# Designing a helical minibinder against a Streptomyces HU protein

A protein surface that mixes exposed hydrocarbon with charged groups poses a chemical problem: a binder must cover the oily parts without stripping water from charges it cannot pair. The site studied here, on an HU family DNA-binding protein from Streptomyces, presented leucines, isoleucines and phenylalanines alongside lysine and acidic residues. All structures and binding effects below were inferred by computation, not observed in experiments.

Target sequence: MDKSQLTEMTARRAADGPEGRQLTADDIGRILDVLFGTVEQAGTIAEALKARESVTLGSFGSFQAADGVATFRPGVALTEYLQEHTR

Starting binder, 83 residues: SSSAEKERELMRAFWEGFKQEFGEILYNILKLLGASEEFARQLVSAFKEAVDEVIESGEGGPEEMGRAMEKIKERVVEVAREN

Predicted structure:
């Protein structure tokens, strides 16, 4: 799953009414809960990881599940930043 | 200590990247769902400001992440309600 797929999947899962109607504050709350999850519901990222699909967000990094543990792997940009500060 | 300083820098870098990547994702979701350009940009701005507050507070470590996320969500919804 890449950034574009995460975007489209979240929009699809958060859609809950006639197209073209004005988005309310409740709609915004639902979008954010679908994207990031809640304590009671897995969000789009967590559901992809349950299906053993990684989520890659450009050079920022990626999320993956290994041995039932979700991990974040920093991308090249973040890794180079940290290496400069340790040297 | 330098170990605690490195951990703070790691969390700062994570949240800065989070802000940029998820700001773009949020904008695109809003546009797909029919939000006006003005409304979408207003909510993304609120999102980025809320993330900046997490960064400045130092409360964005792994143990505080759930609360930090709830604060961010609440701020964006509050701005949506006001408009």
């Amino acid at each position: 799953m890449d950034k574009s797929q995460l975007t489209e999947m979240t929009a699809r899962r958060a859609a809950d009414g006639p197209e073209g109607r004005q988005l309310t504050a409740d709609d915004i709350g639902r979008i954010l809960d679908v994207l990031f999850g809640t304590v009671e519901q897995a969000g789009t990222i967590a559901e992809a990881l349950k299906a053993r699909e990684s989520v890659t967000l450009g050079s920022f990094g990626s999320f993956q599940a290994a041995d039932g543990v979700a991990t974040f792997r920093p991308g090249v940009a973040l890794t180079e930043y940290l290496q400069e500060h340790t040297r | 200590s330098s170990s605690a300083e490195k951990e703070r820098e790691l969390m700062r870098a994570f949240w800065e990247g989070f802000k940029q990547e998820f700001g773009e994702i949020l904008y695109n979701i809003l546009k797909l769902l029919g939000a006006s350009e003005e409304f979408a940009r207003q909510l993304v701005s609120a999102f980025k400001e809320a993330v900046d507050e997490v960064i400045e507070s130092g409360e964005g470590g792994p143990e505080e992440m759930g609360r930090a996320m709830e604060k961010i969500k609440e701020r964006v919804v509050e701005v949506a309600r006001e408009n």

The binder had three helices, and helix 1 made most of the contacts. Each mutant was built from, and compared with, the working design, meaning the best one so far. Every substitution was in the binder.

## Helix 1 near the target's Lys3

The predicted effect of Ala13→Gly, Glu21→Asn and Leu26→Met together was far weaker binding. Ala13 had rested on target Tyr81, Glu21 had paired with target Lys3 and touched Phe60, and Leu26 had grazed target Ile31 and Leu32. The mutant could not be placed reliably. Glycine's helix-loosening tendency or the lost charge may have mattered, but neither was isolated.

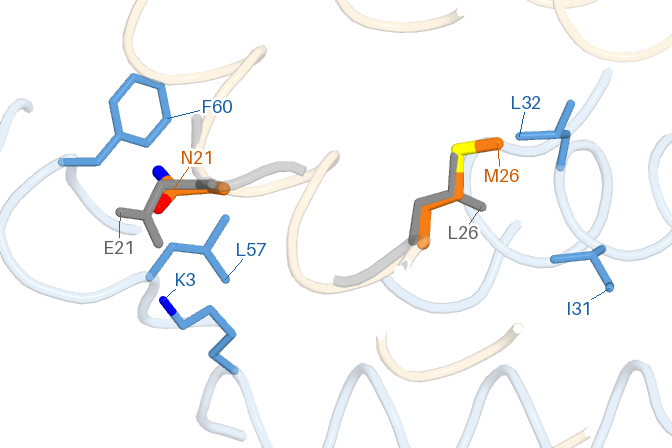
Glu21→Asn and Leu26→Met overlaid on the earlier pose near target Lys3, Ile31, Leu32 and Phe60, with old side chains gray, new ones orange and target residues blue. Each close-up shows one of several predicted models, with close polar atoms joined by dashes; the text goes by what most predictions agree on, which may be fewer bonds.

The Glu24→Tyr mutant showed essentially unchanged binding in the model and was not kept. Glu24 had formed a salt bridge with target Lys3, which tyrosine only brushed. That ion pair seemed dispensable, perhaps because water competes well for exposed charges.

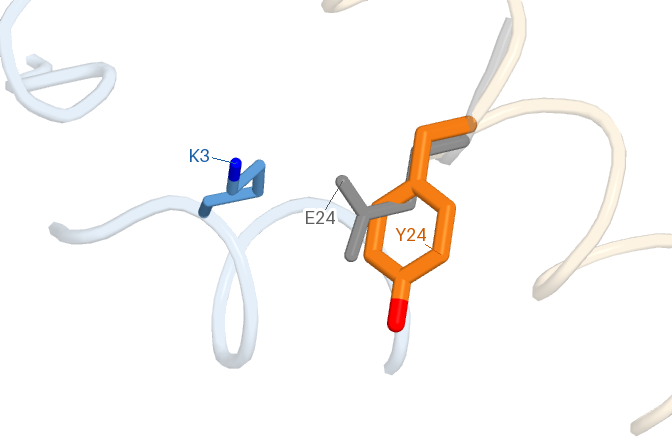
Glu24→Tyr beside target Lys3.

For predicted binding, Glu21→Phe was very harmful. Glutamate had bridged to target Lys3 while lying against Phe60, and the mutant had no dependable pose. A rigid ring might have been too bulky here, although the charge was also lost.

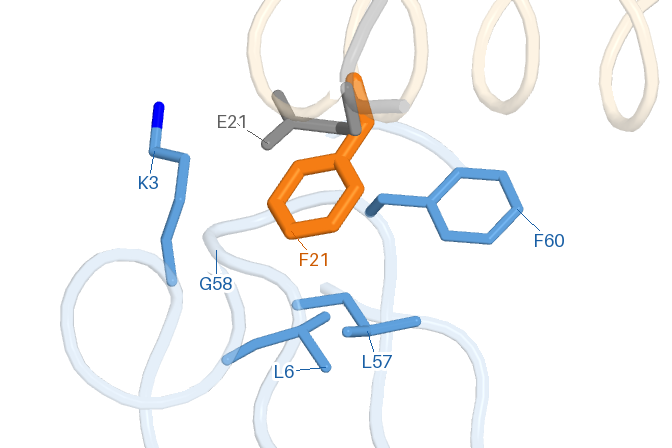
Glu21→Phe among target Lys3, Leu6, Leu57 and Phe60.

## Helix 1 and the target's C-terminal helix

The computed effect of Leu10→Phe was stronger binding, and this mutant became the working design. Leucine, early in helix 1, had reached only target Leu82, whereas phenylalanine also met Pro74 and Leu78. The larger ring probably filled this nonpolar patch more completely. In helix 3, binder Lys73 also gained contact with target Phe36.

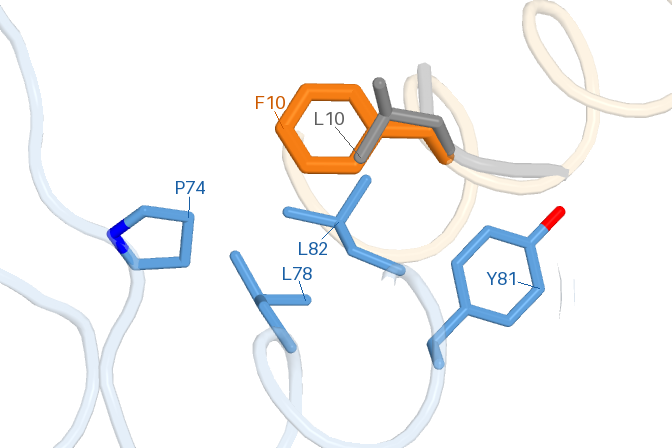
Leu10→Phe with target Pro74, Leu78, Tyr81 and Leu82.

The mutant combining Glu9→Gln, Phe10→Arg and Ala80→Gly showed greatly reduced predicted binding. Glu9 had touched target Tyr81 and hydrogen-bonded to His85, Phe10 had covered its nonpolar patch, and Ala80 in helix 3 had met target Ala25 and Ile28. No convincing complex emerged. Arginine's charge among leucines was a plausible cause, though the other substitutions could have contributed.

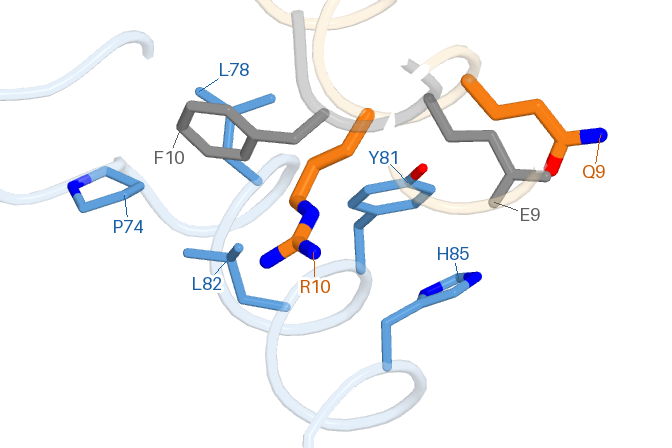
Phe10→Arg and Glu9→Gln overlaid on the earlier pose near target Pro74, Leu78, Tyr81, Leu82 and His85.

For modelled binding, Glu16→Ile, Asn28→Asp and Glu70→Arg were jointly beneficial, and all three entered the working design. Glu16 had lacked a stable partner, but isoleucine lay against target Tyr81. Position 28 still only skimmed target Thr7, and position 70 in helix 3 made no lasting contact. Binder Lys73 shifted from target Phe36 and the Gly37 backbone toward Gly29 and Asp33. Covering the tyrosine ring may have helped, but the gain belonged to the set.

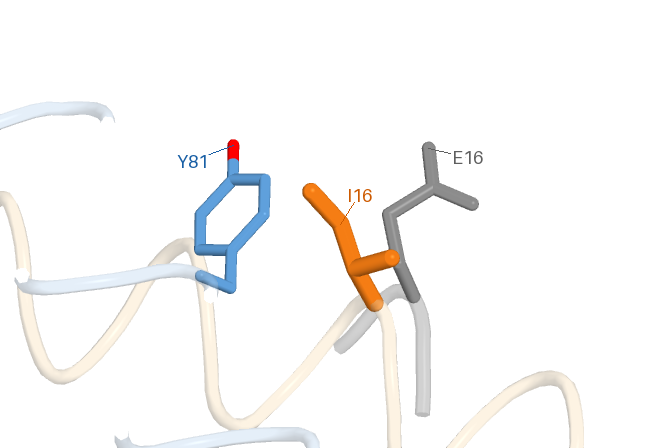
Glu16→Ile beside target Tyr81.

## The middle of helix 1

The expected effect of Phe18→Leu was weaker binding. Phenylalanine had pressed against target Phe36, while leucine merely grazed Phe60. Binder Leu26 gained a contact, but Glu21 and Val77 lost some packing. Leucine was apparently too small to replace the aromatic ring.

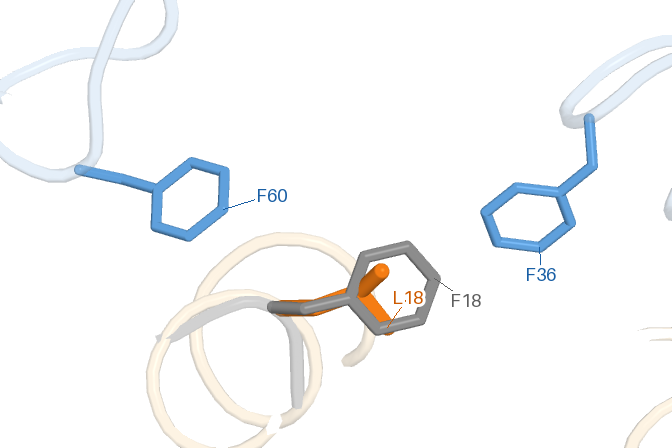
Phe18→Leu near target Phe36 and Phe60.

The mutant carrying Arg12→Gln, Ala13→Val and Leu26→Glu showed sharply reduced computed binding. Arg12 had just reached target Tyr81, Ala13 had nestled against Leu78, Tyr81 and Leu82, and Leu26 had lain near target Ile31 and Leu32. The mutant's placement was uncertain. Valine might have crowded alanine's niche, or glutamate might have been poorly solvated among nonpolar neighbours.

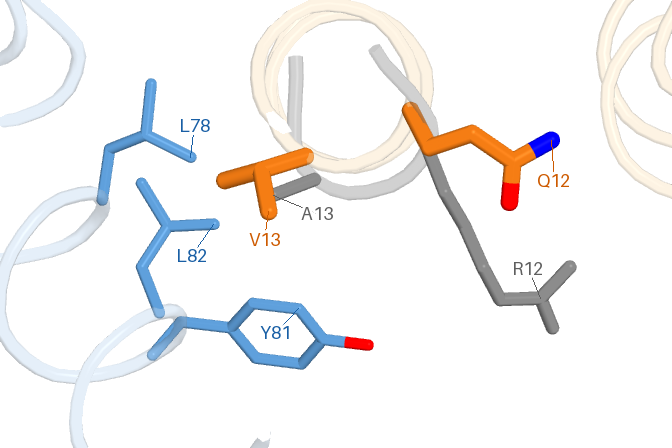
Ala13→Val and Arg12→Gln overlaid on the earlier pose near target Leu78, Tyr81 and Leu82.

For predicted binding, Ile25→Leu was severely harmful. Isoleucine had contacted target Lys3, Leu35 and Leu57; leucine kept Lys3 but exchanged the other two for Leu6. Binder Glu21 and Ile29 lost packing as well. Because the two side chains are isomers, the loss pointed to shape: moving one branch apparently spoiled the fit.

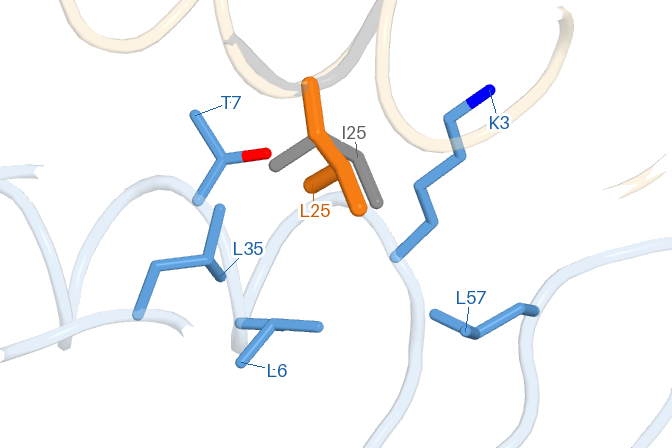
Ile25→Leu among target Lys3, Leu6, Leu35 and Leu57.

The modelled effect of Glu21→His with Val77→Thr was much weaker binding. Histidine still touched target Lys3 and Phe60, but replaced the salt bridge with a hydrogen bond and lost Leu57. In helix 3, threonine retained valine's contact with target Ile28. A ring at position 21 or a hydroxyl beside that isoleucine could have been responsible.

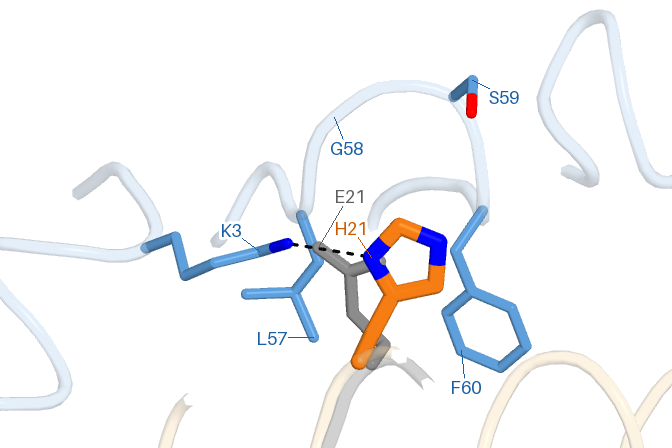
Glu21→His near target Lys3, Leu57 and Phe60.

The mutant with Phe18→Glu and Ala35→Ile showed far poorer predicted binding. Phe18 had lain on target Phe36, while Ala35, in the loop after helix 1, had brushed target Leu23. No trustworthy pose remained. Since even leucine had fallen short at position 18, a carboxylate there was the likelier cause, though it was not tested alone.

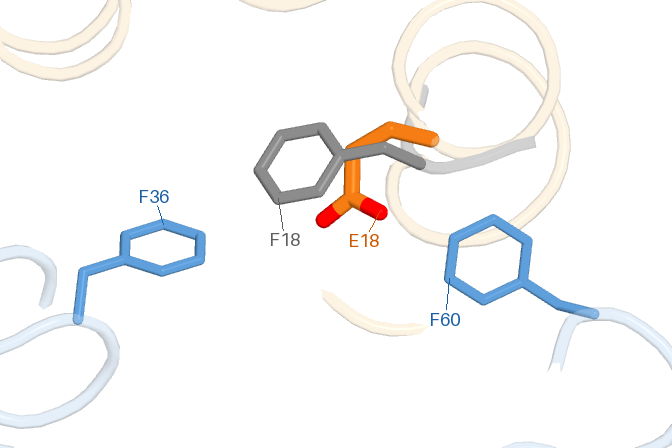
Phe18→Glu overlaid on the earlier pose near target Phe36 and Phe60.

For computed binding, Phe22→Lys was highly damaging. The ring had sat among target Leu35, Phe36, Ile45 and Leu57, and the mutant could not be docked with confidence. Lysine presumably gave up that packing and put a charge where nothing could compensate it.

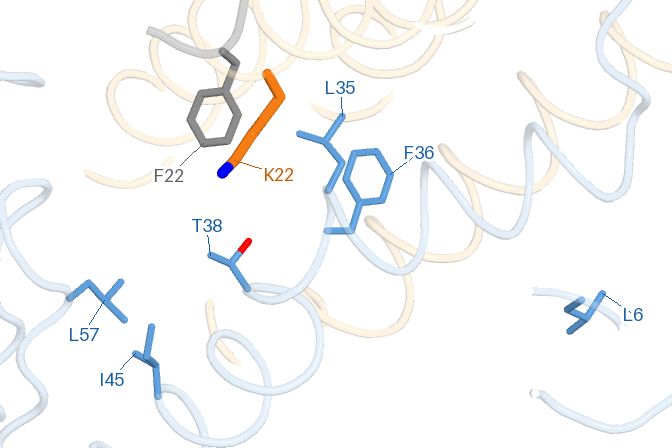
Phe22→Lys among target Leu35, Phe36, Ile45 and Leu57.

## The end of helix 1 and the neighbouring helices

The predicted effect of Ile29→Asn with Leu30→His was far weaker binding. Ile29 had covered target Thr7, Thr10, Ala11 and Leu35, whereas Leu30 had lightly touched target Leu23, Ile28 and Ile31. The mutant lacked a reliable pose. Both substitutions made a nonpolar face more polar, so either might have sufficed.

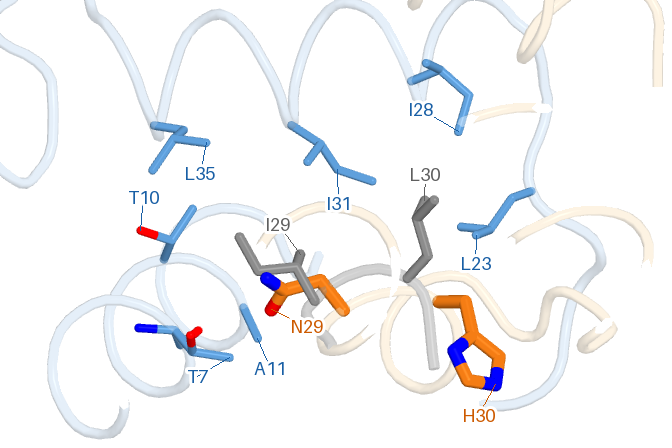
Ile29→Asn and Leu30→His overlaid on the earlier pose near target Thr7, Ala11, Ile28, Ile31 and Leu35.

The mutant combining Glu21→Asp, Asp28→Glu and Phe39→Tyr showed much reduced binding in the model. Aspartate kept the salt bridge to target Lys3 and hydrogen-bonded to the Phe60 backbone, but lost Leu57. Position 28 remained marginal. In helix 2, Tyr39 traded packing on target Ile28 for a hydrogen bond to the Leu23 backbone. Binder Ala13 and Val77 also lost contacts. The new hydrogen bonds apparently could not repay the lost packing.

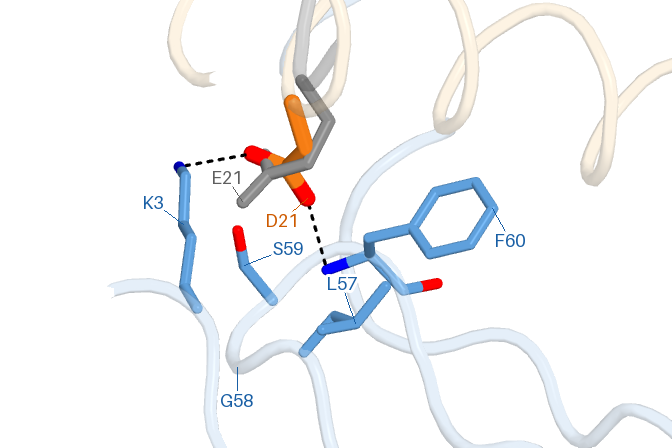
Glu21→Asp near target Lys3, Leu57 and Phe60.

For predicted binding, Leu32→Gly was harmful. Leucine, near the end of helix 1, had covered target Thr7, Glu8 and Ala11. Glycine held none of them, and binder Ile29 lost target Leu35. Removing the side chain probably cost both buried surface and helix stability.

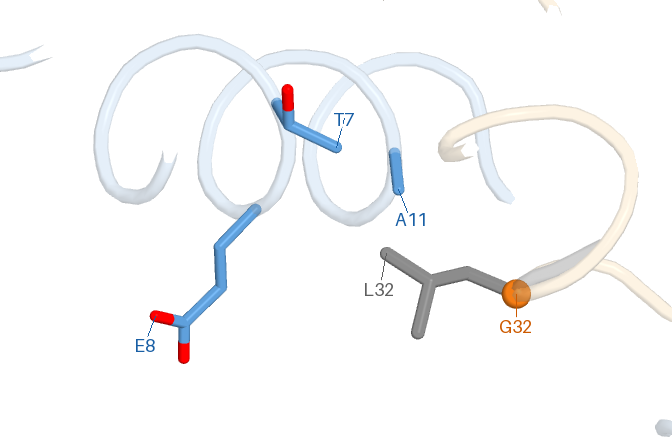
Leu32→Gly beside target Thr7, Glu8 and Ala11.

The computed effect of Glu21→Met with Leu43→Val was stronger binding, and the pair joined the working design. Methionine preserved the packing on target Lys3, Leu57 and Phe60 without a salt bridge, and Val43 in helix 2 still met target Ile28. Binder Arg81 gained a salt bridge to target Asp26 and Leu26 gained contact with target Leu32, while Ile29 and Val77 each lost a partner. Neither substitution was isolated, but the mutants at position 21 together suggested that a long, flexible side chain mattered more than charge.

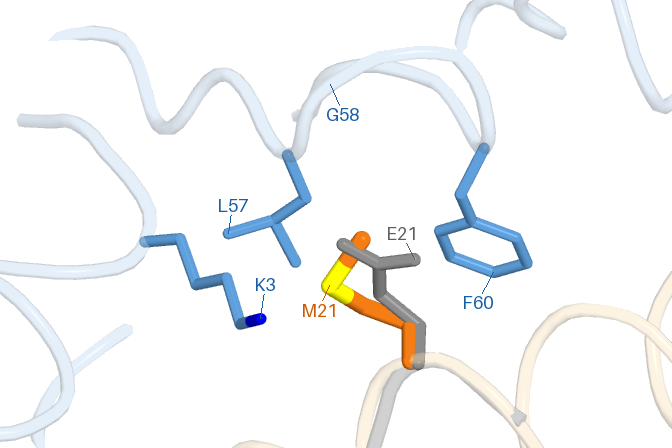
Glu21→Met among target Lys3, Leu57 and Phe60.

## The flanks of the interface

The Leu30→Asn mutant showed drastically reduced predicted binding. Leu30, late in helix 1, had only skimmed target Leu23, Ile28 and Ile31, yet the mutant had no credible pose. Those slight contacts did not explain so large a loss; leucine may have supported the binder's own fold.

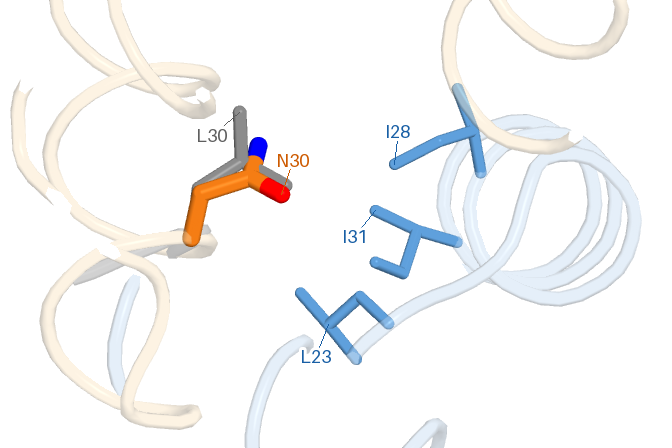
Leu30→Asn overlaid on the earlier pose near target Leu23, Ile28 and Ile31.

For modelled binding, Glu9→Ala was essentially inconsequential, and it was not retained. Glutamate, early in helix 1, had touched target Thr86, while alanine grazed Leu82 and Thr86. This peripheral contact seemed to contribute little.

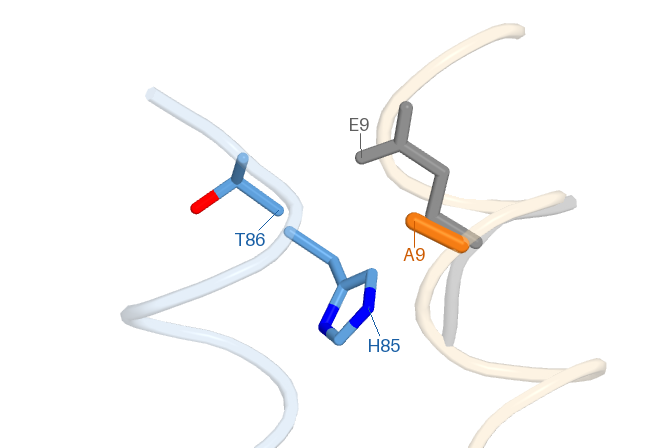
Glu9→Ala near target His85 and Thr86.

The expected effect of Val76→Gly was far weaker binding. Valine in helix 3 had rested on target Leu32, and the mutant could not be positioned with confidence. Glycine probably left a gap and may also have loosened the helix.

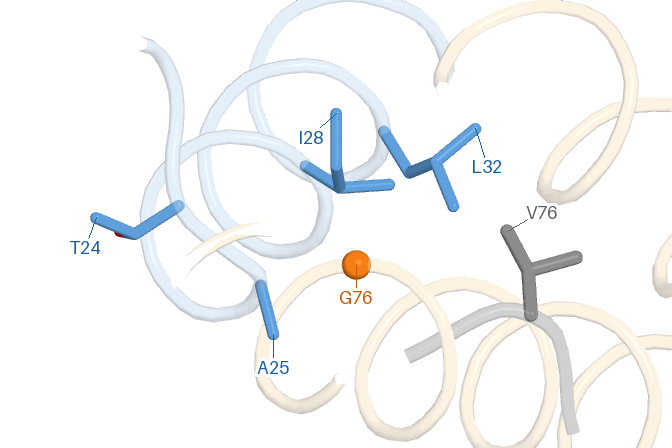
Val76→Gly overlaid on the earlier pose near target Ala25, Ile28 and Leu32.

## The interface as a whole

The best design carried Leu10→Phe, Glu16→Ile, Glu21→Met, Asn28→Asp, Leu43→Val and Glu70→Arg. Its interface was modelled with confidence, and its predicted binding was far better than that of the starting design.

Final sequence: SSSAEKEREFMRAFWIGFKQMFGEILYDILKLLGASEEFARQVVSAFKEAVDEVIESGEGGPEEMGRAMRKIKERVVEVAREN

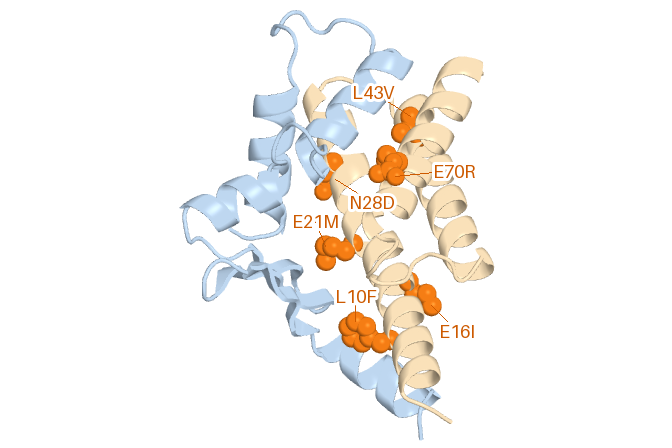
The final complex, with the target pale blue, the binder pale orange and side chains that differ from the start shown as orange spheres.

For this target, the predictions favored a closely fitted nonpolar face along binder helix 1. They preferred phenylalanine at position 10 against target Pro74 and Leu82, at 18 against Phe36, and at 22 in the pocket lined by Leu35, Phe36, Ile45 and Leu57. They also favored isoleucine over leucine at 25, and retention of binder Leu30, Leu32 and Val76. Evidence from combined substitutions gave more tentative support to binder Ala13, Ile16, Met21, Ile29 and Phe39.

The charges at binder positions 9, 21 and 24 appeared replaceable, although position 21 seemed to need a long, flexible side chain. The predictions argued against charged or polar groups on the nonpolar face, glycine at helical contact positions, rings or short side chains at position 21, and hydrogen bonds gained at the expense of packing.